The surface that this antibody covers is made of the side of a helix, the neighboring strands and an adjoining loop. It belongs to a bacterial CRM domain-containing protein, and it mixes leucines and aromatic rings with lysines, histidines and an aspartate. All structures here are computed, and the effect of each mutation is deduced from how a structure predictor rates the interface, with nothing measured.

Target sequence: MNAKKRSKLSSLSHHLDPLVFIGRGGVNDGVINSIEKNIEKYELIKVKFNDHKENKKELSKKISETLDCEVVKIIGHTLILYKENSDSEKRSIKV

Starting antibody Fv: VH: QVQLQQSGPDVVRPGVSVKISCKGSGYTFDDSFMHWVKQSHAKSLEWIGVIFIAFDELKYNQKFKGKAAITVDKSSSTAYLELARLTSEDSAIYYCASKNYLLGDHYWGQGTSVTVSS VL: DIVLTQSPATLSVTPGDSVSLSCRASQTVYNELHWYQQKSHESPRLLIKYATESVSGIPSRFSGSGSGTDFTLSINSVETEDFGMYFCQQIDDLPRTFGAGTKLELK

Here is the predicted structure of the unmutated complex.
Amino acid sequence: MNAKKRSKLSSLSHHLDPLVFIGRGGVNDGVINSIEKNIEKYELIKVKFNDHKENKKELSKKISETLDCEVVKIIGHTLILYKENSDSEKRSIKV
Amino acid sequence: QVQLQQSGPDVVRPGVSVKISCKGSGYTFDDSFMHWVKQSHAKSLEWIGVIFIAFDELKYNQKFKGKAAITVDKSSSTAYLELARLTSEDSAIYYCASKNYLLGDHYWGQGTSVTVSS
Amino acid sequence: DIVLTQSPATLSVTPGDSVSLSCRASQTVYNELHWYQQKSHESPRLLIKYATESVSGIPSRFSGSGSGTDFTLSINSVETEDFGMYFCQQIDDLPRTFGAGTKLELK
Repeated sequence: MNAKKRSKLSSLSHHLDPLVFIGRGGVNDGVINSIEKNIEKYELIKVKFNDHKENKKELSKKISETLDCEVVKIIGHTLILYKENSDSEKRSIKV
Repeated sequence: QVQLQQSGPDVVRPGVSVKISCKGSGYTFDDSFMHWVKQSHAKSLEWIGVIFIAFDELKYNQKFKGKAAITVDKSSSTAYLELARLTSEDSAIYYCASKNYLLGDHYWGQGTSVTVSS
Repeated sequence: DIVLTQSPATLSVTPGDSVSLSCRASQTVYNELHWYQQKSHESPRLLIKYATESVSGIPSRFSGSGSGTDFTLSINSVETEDFGMYFCQQIDDLPRTFGAGTKLELK
């Protein structure tokens, strides 16, 4: 993924609400499943850290590797994830 | 155009339940967050909770757990707020508010007055 | 819960005055703060999103500033239609919370 695409995705994400929240239970199976279903539908999602804020970078990398998705950015307590839907007919983001 | 139409006012006795409806039209109901907000005075707003309609994913303000229940009927594009075991402290105006996930458009219902009188 | 403290509680002004309304958060909310107007017998109306961003259909005399814990809503040259309640809301953490409001009224 190149810098132009990353910049466009970052801009599009600015006003998104979090779809998934990471609480005291951390990045558990429930969180992973929730991210997976949301990213499949919307491709570009915002995840909020309500806990584990000191570990944001490590947890974000774990999520990216587990779900084979891209980290667009981490800002404040939010993580922006992107995964292009492999079915071109289901794509909601045009980059 | 976009509209969130709430059910009419309720006057009820203490101890009963009430169910407020909020019907959305003119937008993509399923791809939206539906929030509920309580206003007990002209100056006191409290967030009750939210449902992300696409996946029926709920978050509640802990203050309202056991008091409030949020549900949705997707086929009628209607969200509901049920309030249990009403007391005078539940007398308020209740608003539904919608925000589309990708488009980010915000809409508010007209409010539903609930009056609990002995 | 994040507490939002709005001041003053009431602001009495003459049309044409310029005013500033304060909202202070009990911890940083970054830019995750919205401003709402509520006139008598109406639903809240979004005025400013994400602390500083304009909203379509809102007069340009409304502007927002600040970040972190200190936020300001400014109204340049108040008009008679502007009287009512003004609320801040933080959306950084759950539960989302509102300030108690500032009443803007005719002097």

Residues are numbered sequentially along each chain, not by an antibody scheme. Antibody residues are marked VH or VL, and residues without a chain label belong to the target. Each mutant is compared with the parent, the best design up to that point.

In the starting model, the VH loops gather around Leu19 and the helix bearing Lys37, Asn38, Lys41 and Tyr42. VL meets His14, His15, Phe21 and Lys48, and both chains reach Asp17.

The first mutant combines VH tyrosine 101 to methionine with VL tyrosine 50 to serine. VH Tyr101, in CDR-H3, lies against Leu16, Leu19 and Tyr42 and hydrogen-bonds to the backbone of Leu44. VL Tyr50, in CDR-L2, rests on His15 and bonds to its backbone. The modelled interface deteriorates sharply, and the antibody has no reliable placement. Methionine keeps hydrophobicity and serine keeps a hydroxyl, but neither offers a flat ring, and either change could be responsible.

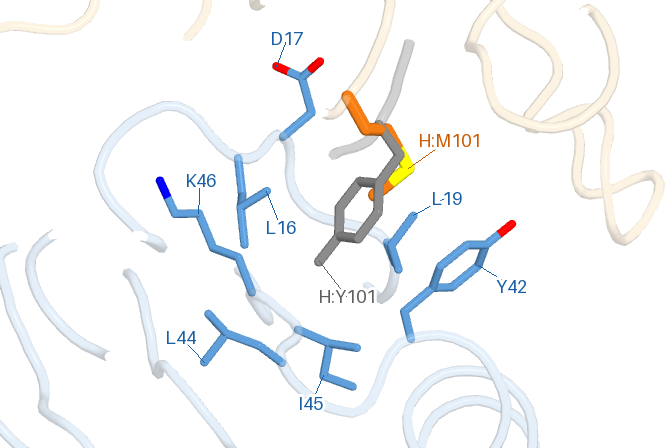
VH tyrosine 101 to methionine is laid onto the parent's pose near Leu16, Leu19, Tyr42 and Leu44, with the old side chain gray, the new one orange and target residues blue. Dashes in these pictures mark polar contacts in a single prediction; a bond that most other predictions lack is treated as absent in the text.

At the same positions, VH tyrosine 101 to tryptophan is paired with VL tyrosine 50 to glutamate, replacing the rings that meet Leu19 and His15. The result is a large predicted loss, with no dependable model of the complex. Tryptophan is aromatic, but its bulk and differently placed hydrogen-bond donor may not suit the site. The glutamate's share cannot be separated out.

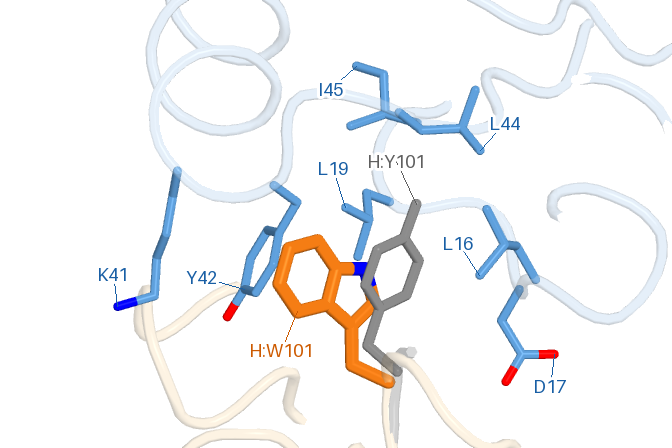
VH tyrosine 101 to tryptophan is overlaid on the parent's pose beside Leu16, Leu19, Tyr42 and Leu44.

Next comes VH leucine 102 to phenylalanine, at a CDR-H3 residue that leans on Tyr42. Predicted affinity is essentially unchanged. The ring keeps that contact and also reaches Leu16, Ser92 and Ile93, so there appears to be room for it, but touching more of the target brings no evident benefit. The parent keeps its leucine.

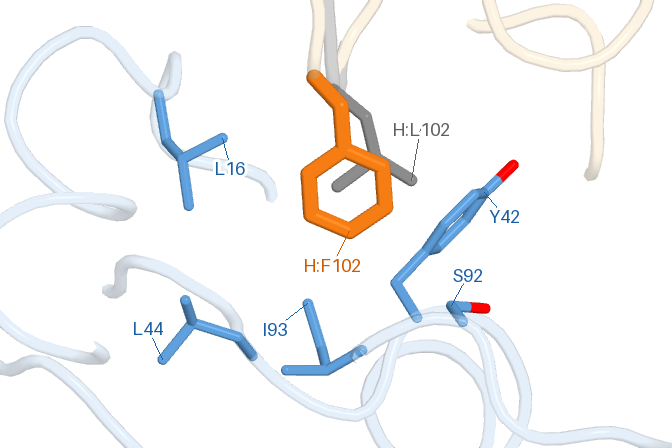
VH leucine 102 to phenylalanine is shown with Leu16, Tyr42, Ser92 and Ile93.

VH aspartate 30 to leucine alters a CDR-H1 residue that has no consistent contact with the target. The modelled interface holds about level. The leucine only grazes Tyr42, while elsewhere VL Tyr30 loses a contact with Gly76. This position probably lies too far out for the leucine to bury much surface, and the mutation is not kept.

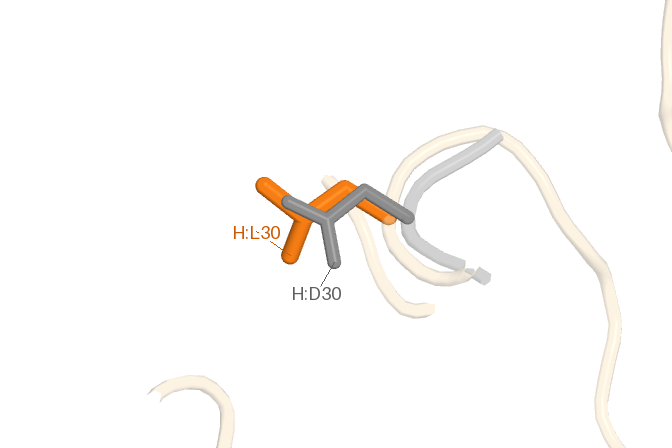
VH aspartate 30 to leucine is shown with no target residue near enough to draw.

VH aspartate 30 to tyrosine puts a larger side chain at the same peripheral spot. This is computed to be unfavorable, and the docking becomes uncertain. The contacts offer no explanation; since leucine is tolerated, the ring's size seems a likelier cause than the missing charge.

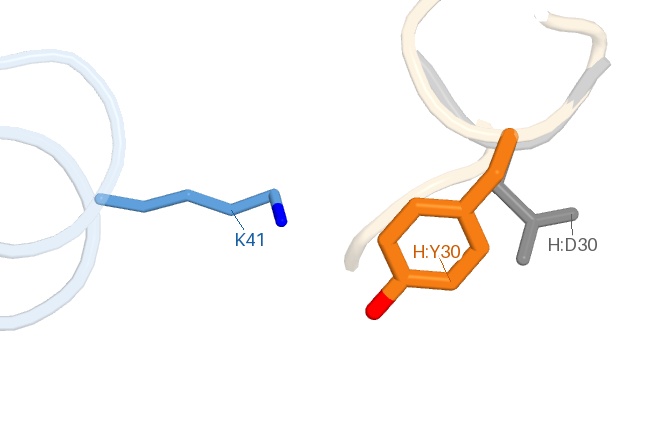
VH aspartate 30 to tyrosine is shown near Lys41.

VH leucine 102 to isoleucine rearranges the side chain that touches Tyr42 without changing its size. Predicted affinity is much lower, and no trustworthy pose emerges. Isoleucine branches right next to the backbone, whereas leucine and the tolerated phenylalanine branch farther out. That early branch may crowd the loop and disturb its shape.

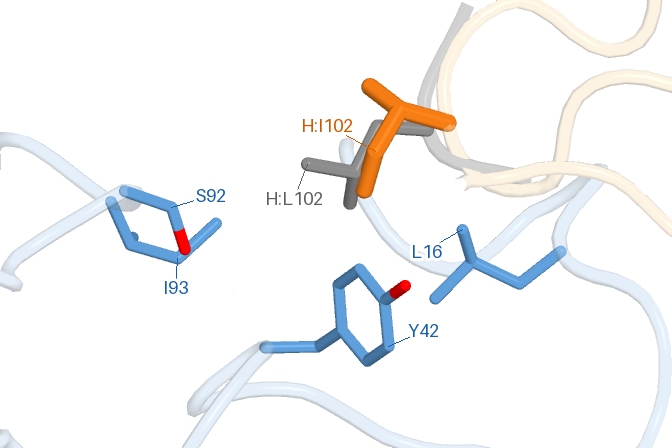
VH leucine 102 to isoleucine appears with Leu16, Tyr42, Ser92 and Ile93.

Another mutant joins VH tyrosine 101 to histidine with VH leucine 102 to isoleucine, changing both CDR-H3 residues that lie on Tyr42. The predicted loss is large, and the complex is left poorly defined. Histidine is shorter and more polar than tyrosine, but the isoleucine does comparable damage alone, so little is learned about the histidine.

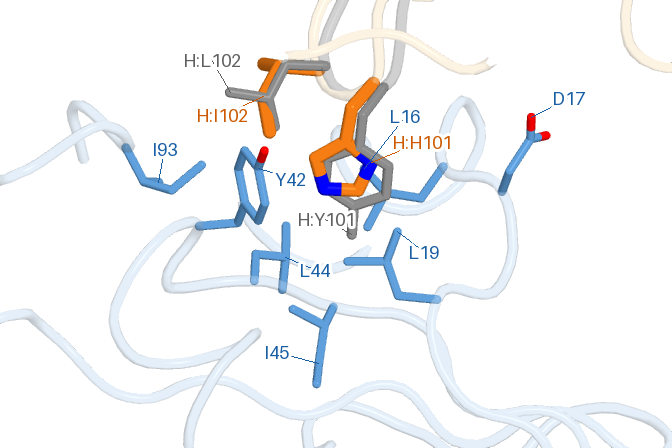
VH tyrosine 101 to histidine and VH leucine 102 to isoleucine are shown among Leu16, Leu19, Tyr42, Leu44 and Ile93.

VH tyrosine 101 to phenylalanine removes just the hydroxyl from the residue that sits among Leu16, Leu19 and Tyr42 and bonds to Leu44. The modelled interface deteriorates severely, with no settled position for the antibody. This single mutation suggests that the hydroxyl makes the backbone hydrogen bond and that hydrophobic packing cannot compensate for its absence. Backbone polar groups are costly to bury without a partner. The same reasoning fits methionine, tryptophan and histidine, none of which puts a hydroxyl in that place.

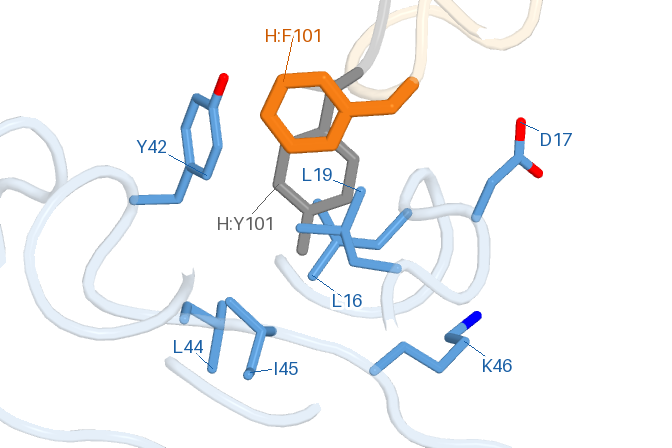
VH tyrosine 101 to phenylalanine is drawn with Leu16, Leu19, Tyr42, Leu44 and Lys46.

VH phenylalanine 52 to arginine is tested with VL isoleucine 91 to proline. VH Phe52, in CDR-H2, covers Leu19 and Tyr42, while VL Ile91, in CDR-L3, has no stable target contact. The pair is computed to be strongly unfavorable and yields no credible pose. Arginine would put a charge on a hydrophobic patch beside a lysine-bearing helix, and proline could distort CDR-L3. Either might be enough.

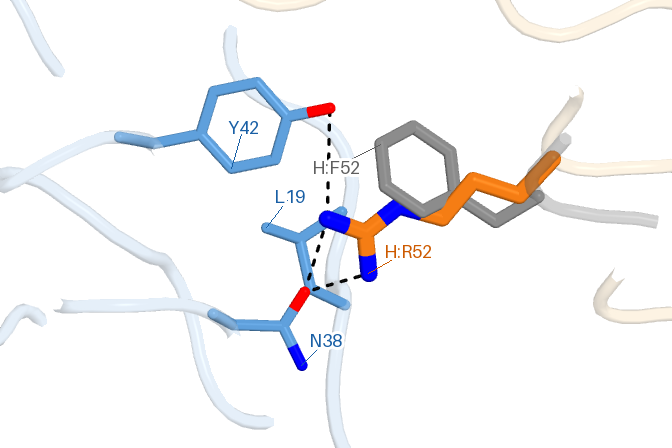
VH phenylalanine 52 to arginine is shown facing Leu19, Asn38 and Tyr42.

VH phenylalanine 55 to glutamate replaces a CDR-H2 ring that lies along Lys37, Asn38 and Lys41. Predicted affinity is lower, and the antibody's placement is unclear. An acid might seem a natural partner for lysines, but most of a lysine side chain is hydrocarbon. The ring probably gains more by covering those stems than glutamate could by pairing with their solvated tips.

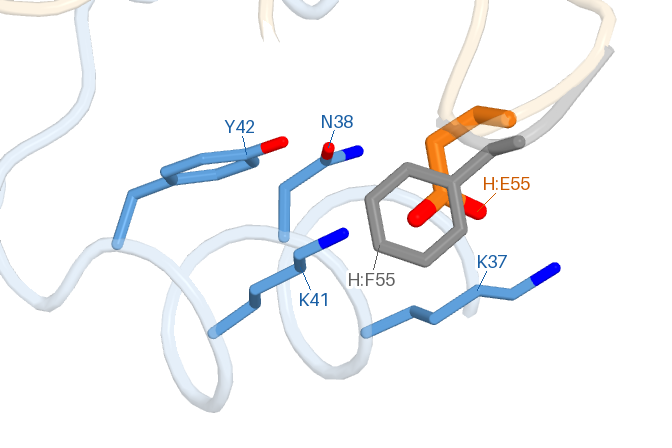
VH phenylalanine 55 to glutamate is shown beside Lys37, Asn38, Lys41 and Tyr42.

VH leucine 102 to tyrosine comes with VL leucine 94 to valine. The VH leucine contacts Tyr42, and the VL leucine, in CDR-L3, contacts Phe21. A large predicted loss follows, without a reliable structure to inspect. Phenylalanine fits at VH 102, so a ring as such is unlikely to be the trouble. The added hydroxyl may be hard to accommodate, or the shorter valine may fall short of Phe21.

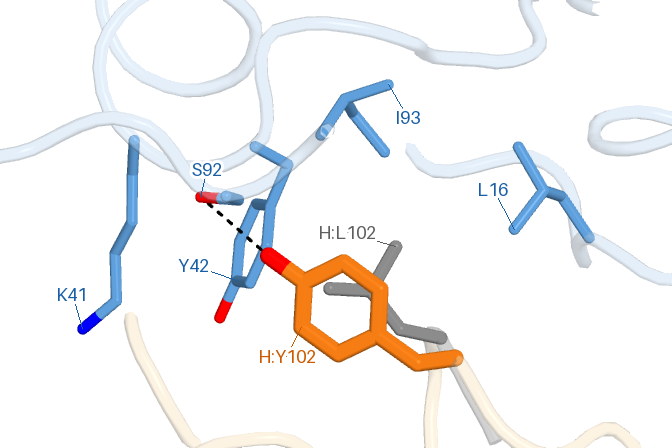
VH leucine 102 to tyrosine appears with Leu16, Lys41, Tyr42, Ser92 and Ile93.

VL arginine 96 to tyrosine changes a CDR-L3 residue that forms a salt bridge with Asp17. The modelled interface improves, and this mutant becomes the parent. The tyrosine itself only brushes Pro18 and Phe21, but other contacts shift. VH Phe33 now packs against Pro18, VL Tyr50 hydrogen-bonds to Asp17, and VL Asp93 pairs with Lys53. VH Glu57, which began in a salt bridge with Lys37, now bonds to Ser34. Asp17 also has VH Lys99 as a partner, so the arginine may have been redundant, and replacing it may let the target loop settle more comfortably.

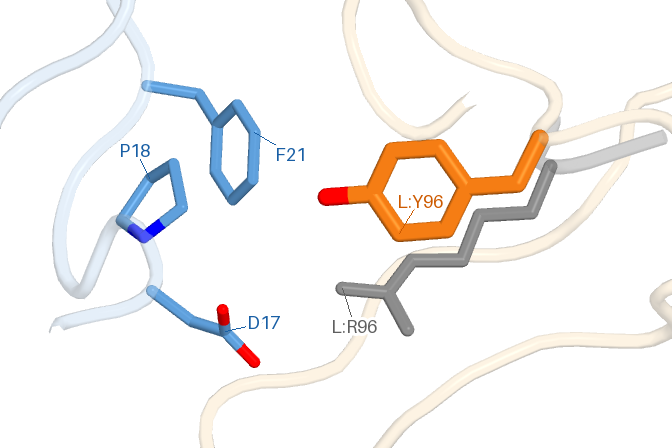
VL arginine 96 to tyrosine is shown with Asp17, Pro18 and Phe21.

On this parent, VH aspartate 31 to arginine is combined with VH glutamate 57 to asparagine. VH Asp31, in CDR-H1, forms a salt bridge with Lys41 and both hydrogen-bonds to and rests against Tyr42. VH Glu57, in CDR-H2, bonds to Ser34. Predicted affinity is far lower, and the model finds no firm arrangement. Reversing the charge beside Lys41 plausibly turns attraction into repulsion, although the shorter asparagine may contribute too.

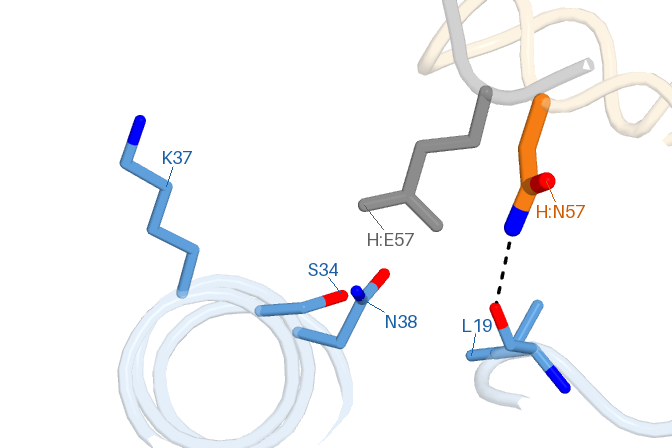
VH glutamate 57 to asparagine is drawn near Leu19, Ser34, Lys37 and Asn38.

VH aspartate 31 to arginine is then paired with VH lysine 59 to phenylalanine, altering the partner of Lys41 and a CDR-H2 residue that lies against Phe21. This is computed to be highly unfavorable, and the pose is unresolved. The arginine is shared with the previous mutant, which makes it the natural suspect, but it is never tested alone.

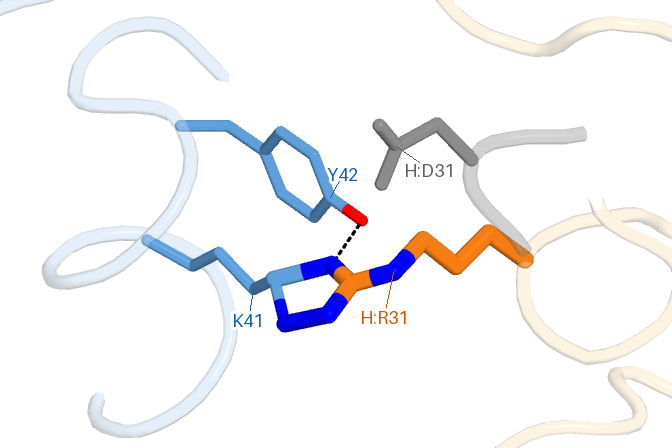
VH aspartate 31 to arginine is shown opposite Lys41 and Tyr42.

VH aspartate 31 to tryptophan and VH glutamate 57 to threonine replace the acids that meet Lys41 and Tyr42 on one side and Ser34 on the other. The modelled interface deteriorates greatly, leaving no convincing complex. Tryptophan adds no positive charge, so if VH 31 is behind these losses, the common cause is more likely the removal of a small acid, or the added bulk, than repulsion alone. Threonine's short reach could also matter.

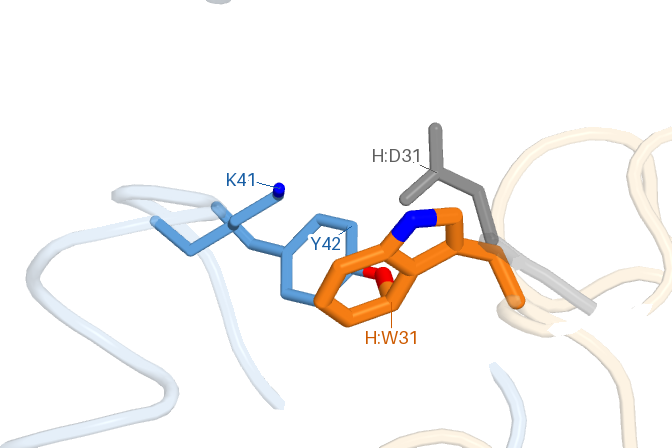
VH aspartate 31 to tryptophan is shown next to Lys41 and Tyr42.

VH glutamate 57 to glutamine is tried with VL tyrosine 50 to aspartate. In the parent, the glutamate bonds to Ser34, and the tyrosine lies on His15 and bonds to Asp17. There is a predicted gain, and both mutations pass into the new parent. VH Gln57 hydrogen-bonds to Asn38 and the backbone of Leu19, while VL Asp50 merely skims His14 and His15. The backbone of VH Leu102 gains a bond to His15, and the salt bridge from VL Asp93 to Lys53 disappears.

Glutamine keeps glutamate's length, unlike asparagine or threonine, and can donate as well as accept hydrogen bonds. That makes it a plausible source of the gain, though the two mutations are not separated. Tolerance of aspartate at VL 50 also hints that the early double mutants suffered mainly from losing VH Tyr101.

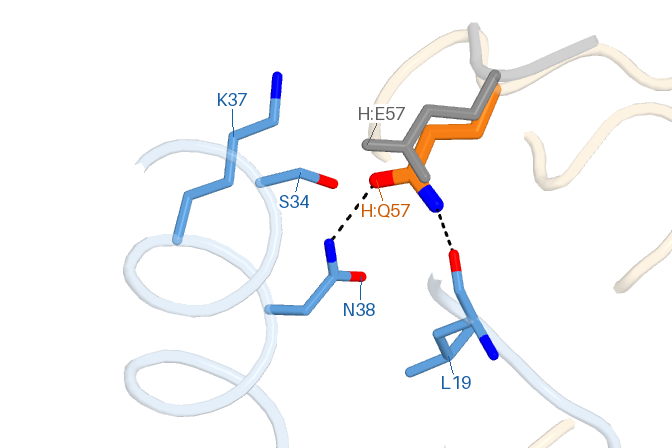
VH glutamate 57 to glutamine is shown with Leu19, Ser34, Lys37 and Asn38.

VL asparagine 31 to lysine is combined with VL aspartate 50 to tyrosine, which restores the original residue there. The asparagine, in CDR-L1, makes only slight contact with His14, and the aspartate with His14 and His15. Predicted affinity is higher, and both mutations are kept. VL Tyr50 again rests on His15 and bonds to its backbone, and VL Glu53 regains its packing and hydrogen bond with that histidine. The bond from the VH Leu102 backbone is lost. VL Lys31 has no lasting target contact, so the restored ring is the easier explanation, but an indirect effect of the lysine cannot be excluded.

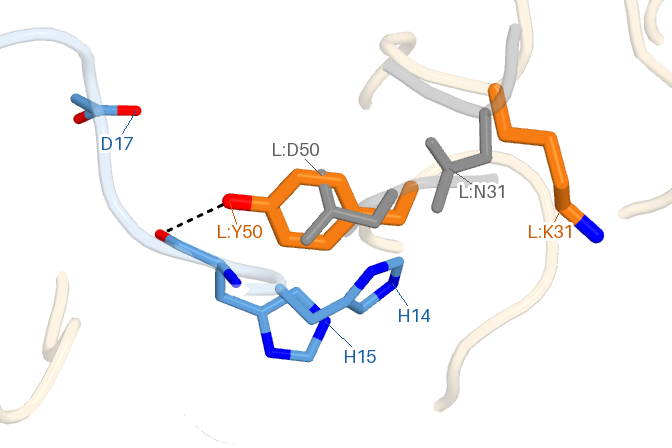
VL aspartate 50 to tyrosine and VL asparagine 31 to lysine are shown with His14, His15 and Asp17.

This mutant is the best design overall, with a confidently modelled interface and a large predicted gain over the start. It carries VH glutamate 57 to glutamine, VL asparagine 31 to lysine and VL arginine 96 to tyrosine.

Final antibody Fv: VH: QVQLQQSGPDVVRPGVSVKISCKGSGYTFDDSFMHWVKQSHAKSLEWIGVIFIAFDQLKYNQKFKGKAAITVDKSSSTAYLELARLTSEDSAIYYCASKNYLLGDHYWGQGTSVTVSS VL: DIVLTQSPATLSVTPGDSVSLSCRASQTVYKELHWYQQKSHESPRLLIKYATESVSGIPSRFSGSGSGTDFTLSINSVETEDFGMYFCQQIDDLPYTFGAGTKLELK

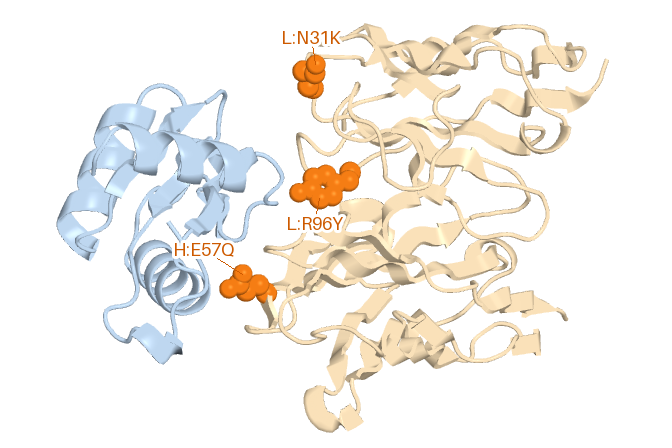
The whole final complex is shown with the target pale blue, the antibody pale orange and the side chains that differ from the start as orange spheres.

For this target, the predictions favor aromatic cover over Leu16, Leu19 and Tyr42, anchored by hydrogen bonds to the target backbone. The clearest requirement is tyrosine at VH 101, which in the final model bonds to the backbones of Leu44 and Lys46. Around it, they favor keeping phenylalanines at VH 33, 52 and 55, and leucine or phenylalanine at VH 102. Tyrosine is preferred to arginine at VL 96. On the less direct evidence of paired mutations, they favor a small acid at VH 31 for Lys41, glutamine at VH 57 for Asn38 and the Leu19 backbone, and tyrosine at VL 50 for His15. The best model also retains VH Lys99 against Asp17, VL Glu53 against the histidines, VL Asp92 against Lys48, and VH Lys59 and VL Leu94 against Phe21.

The changes to avoid, by these predictions, are removing the hydroxyl at VH 101, placing isoleucine at VH 102 or tyrosine at VH 30, and trading the ring at VH 55 for an acid simply because lysines lie nearby.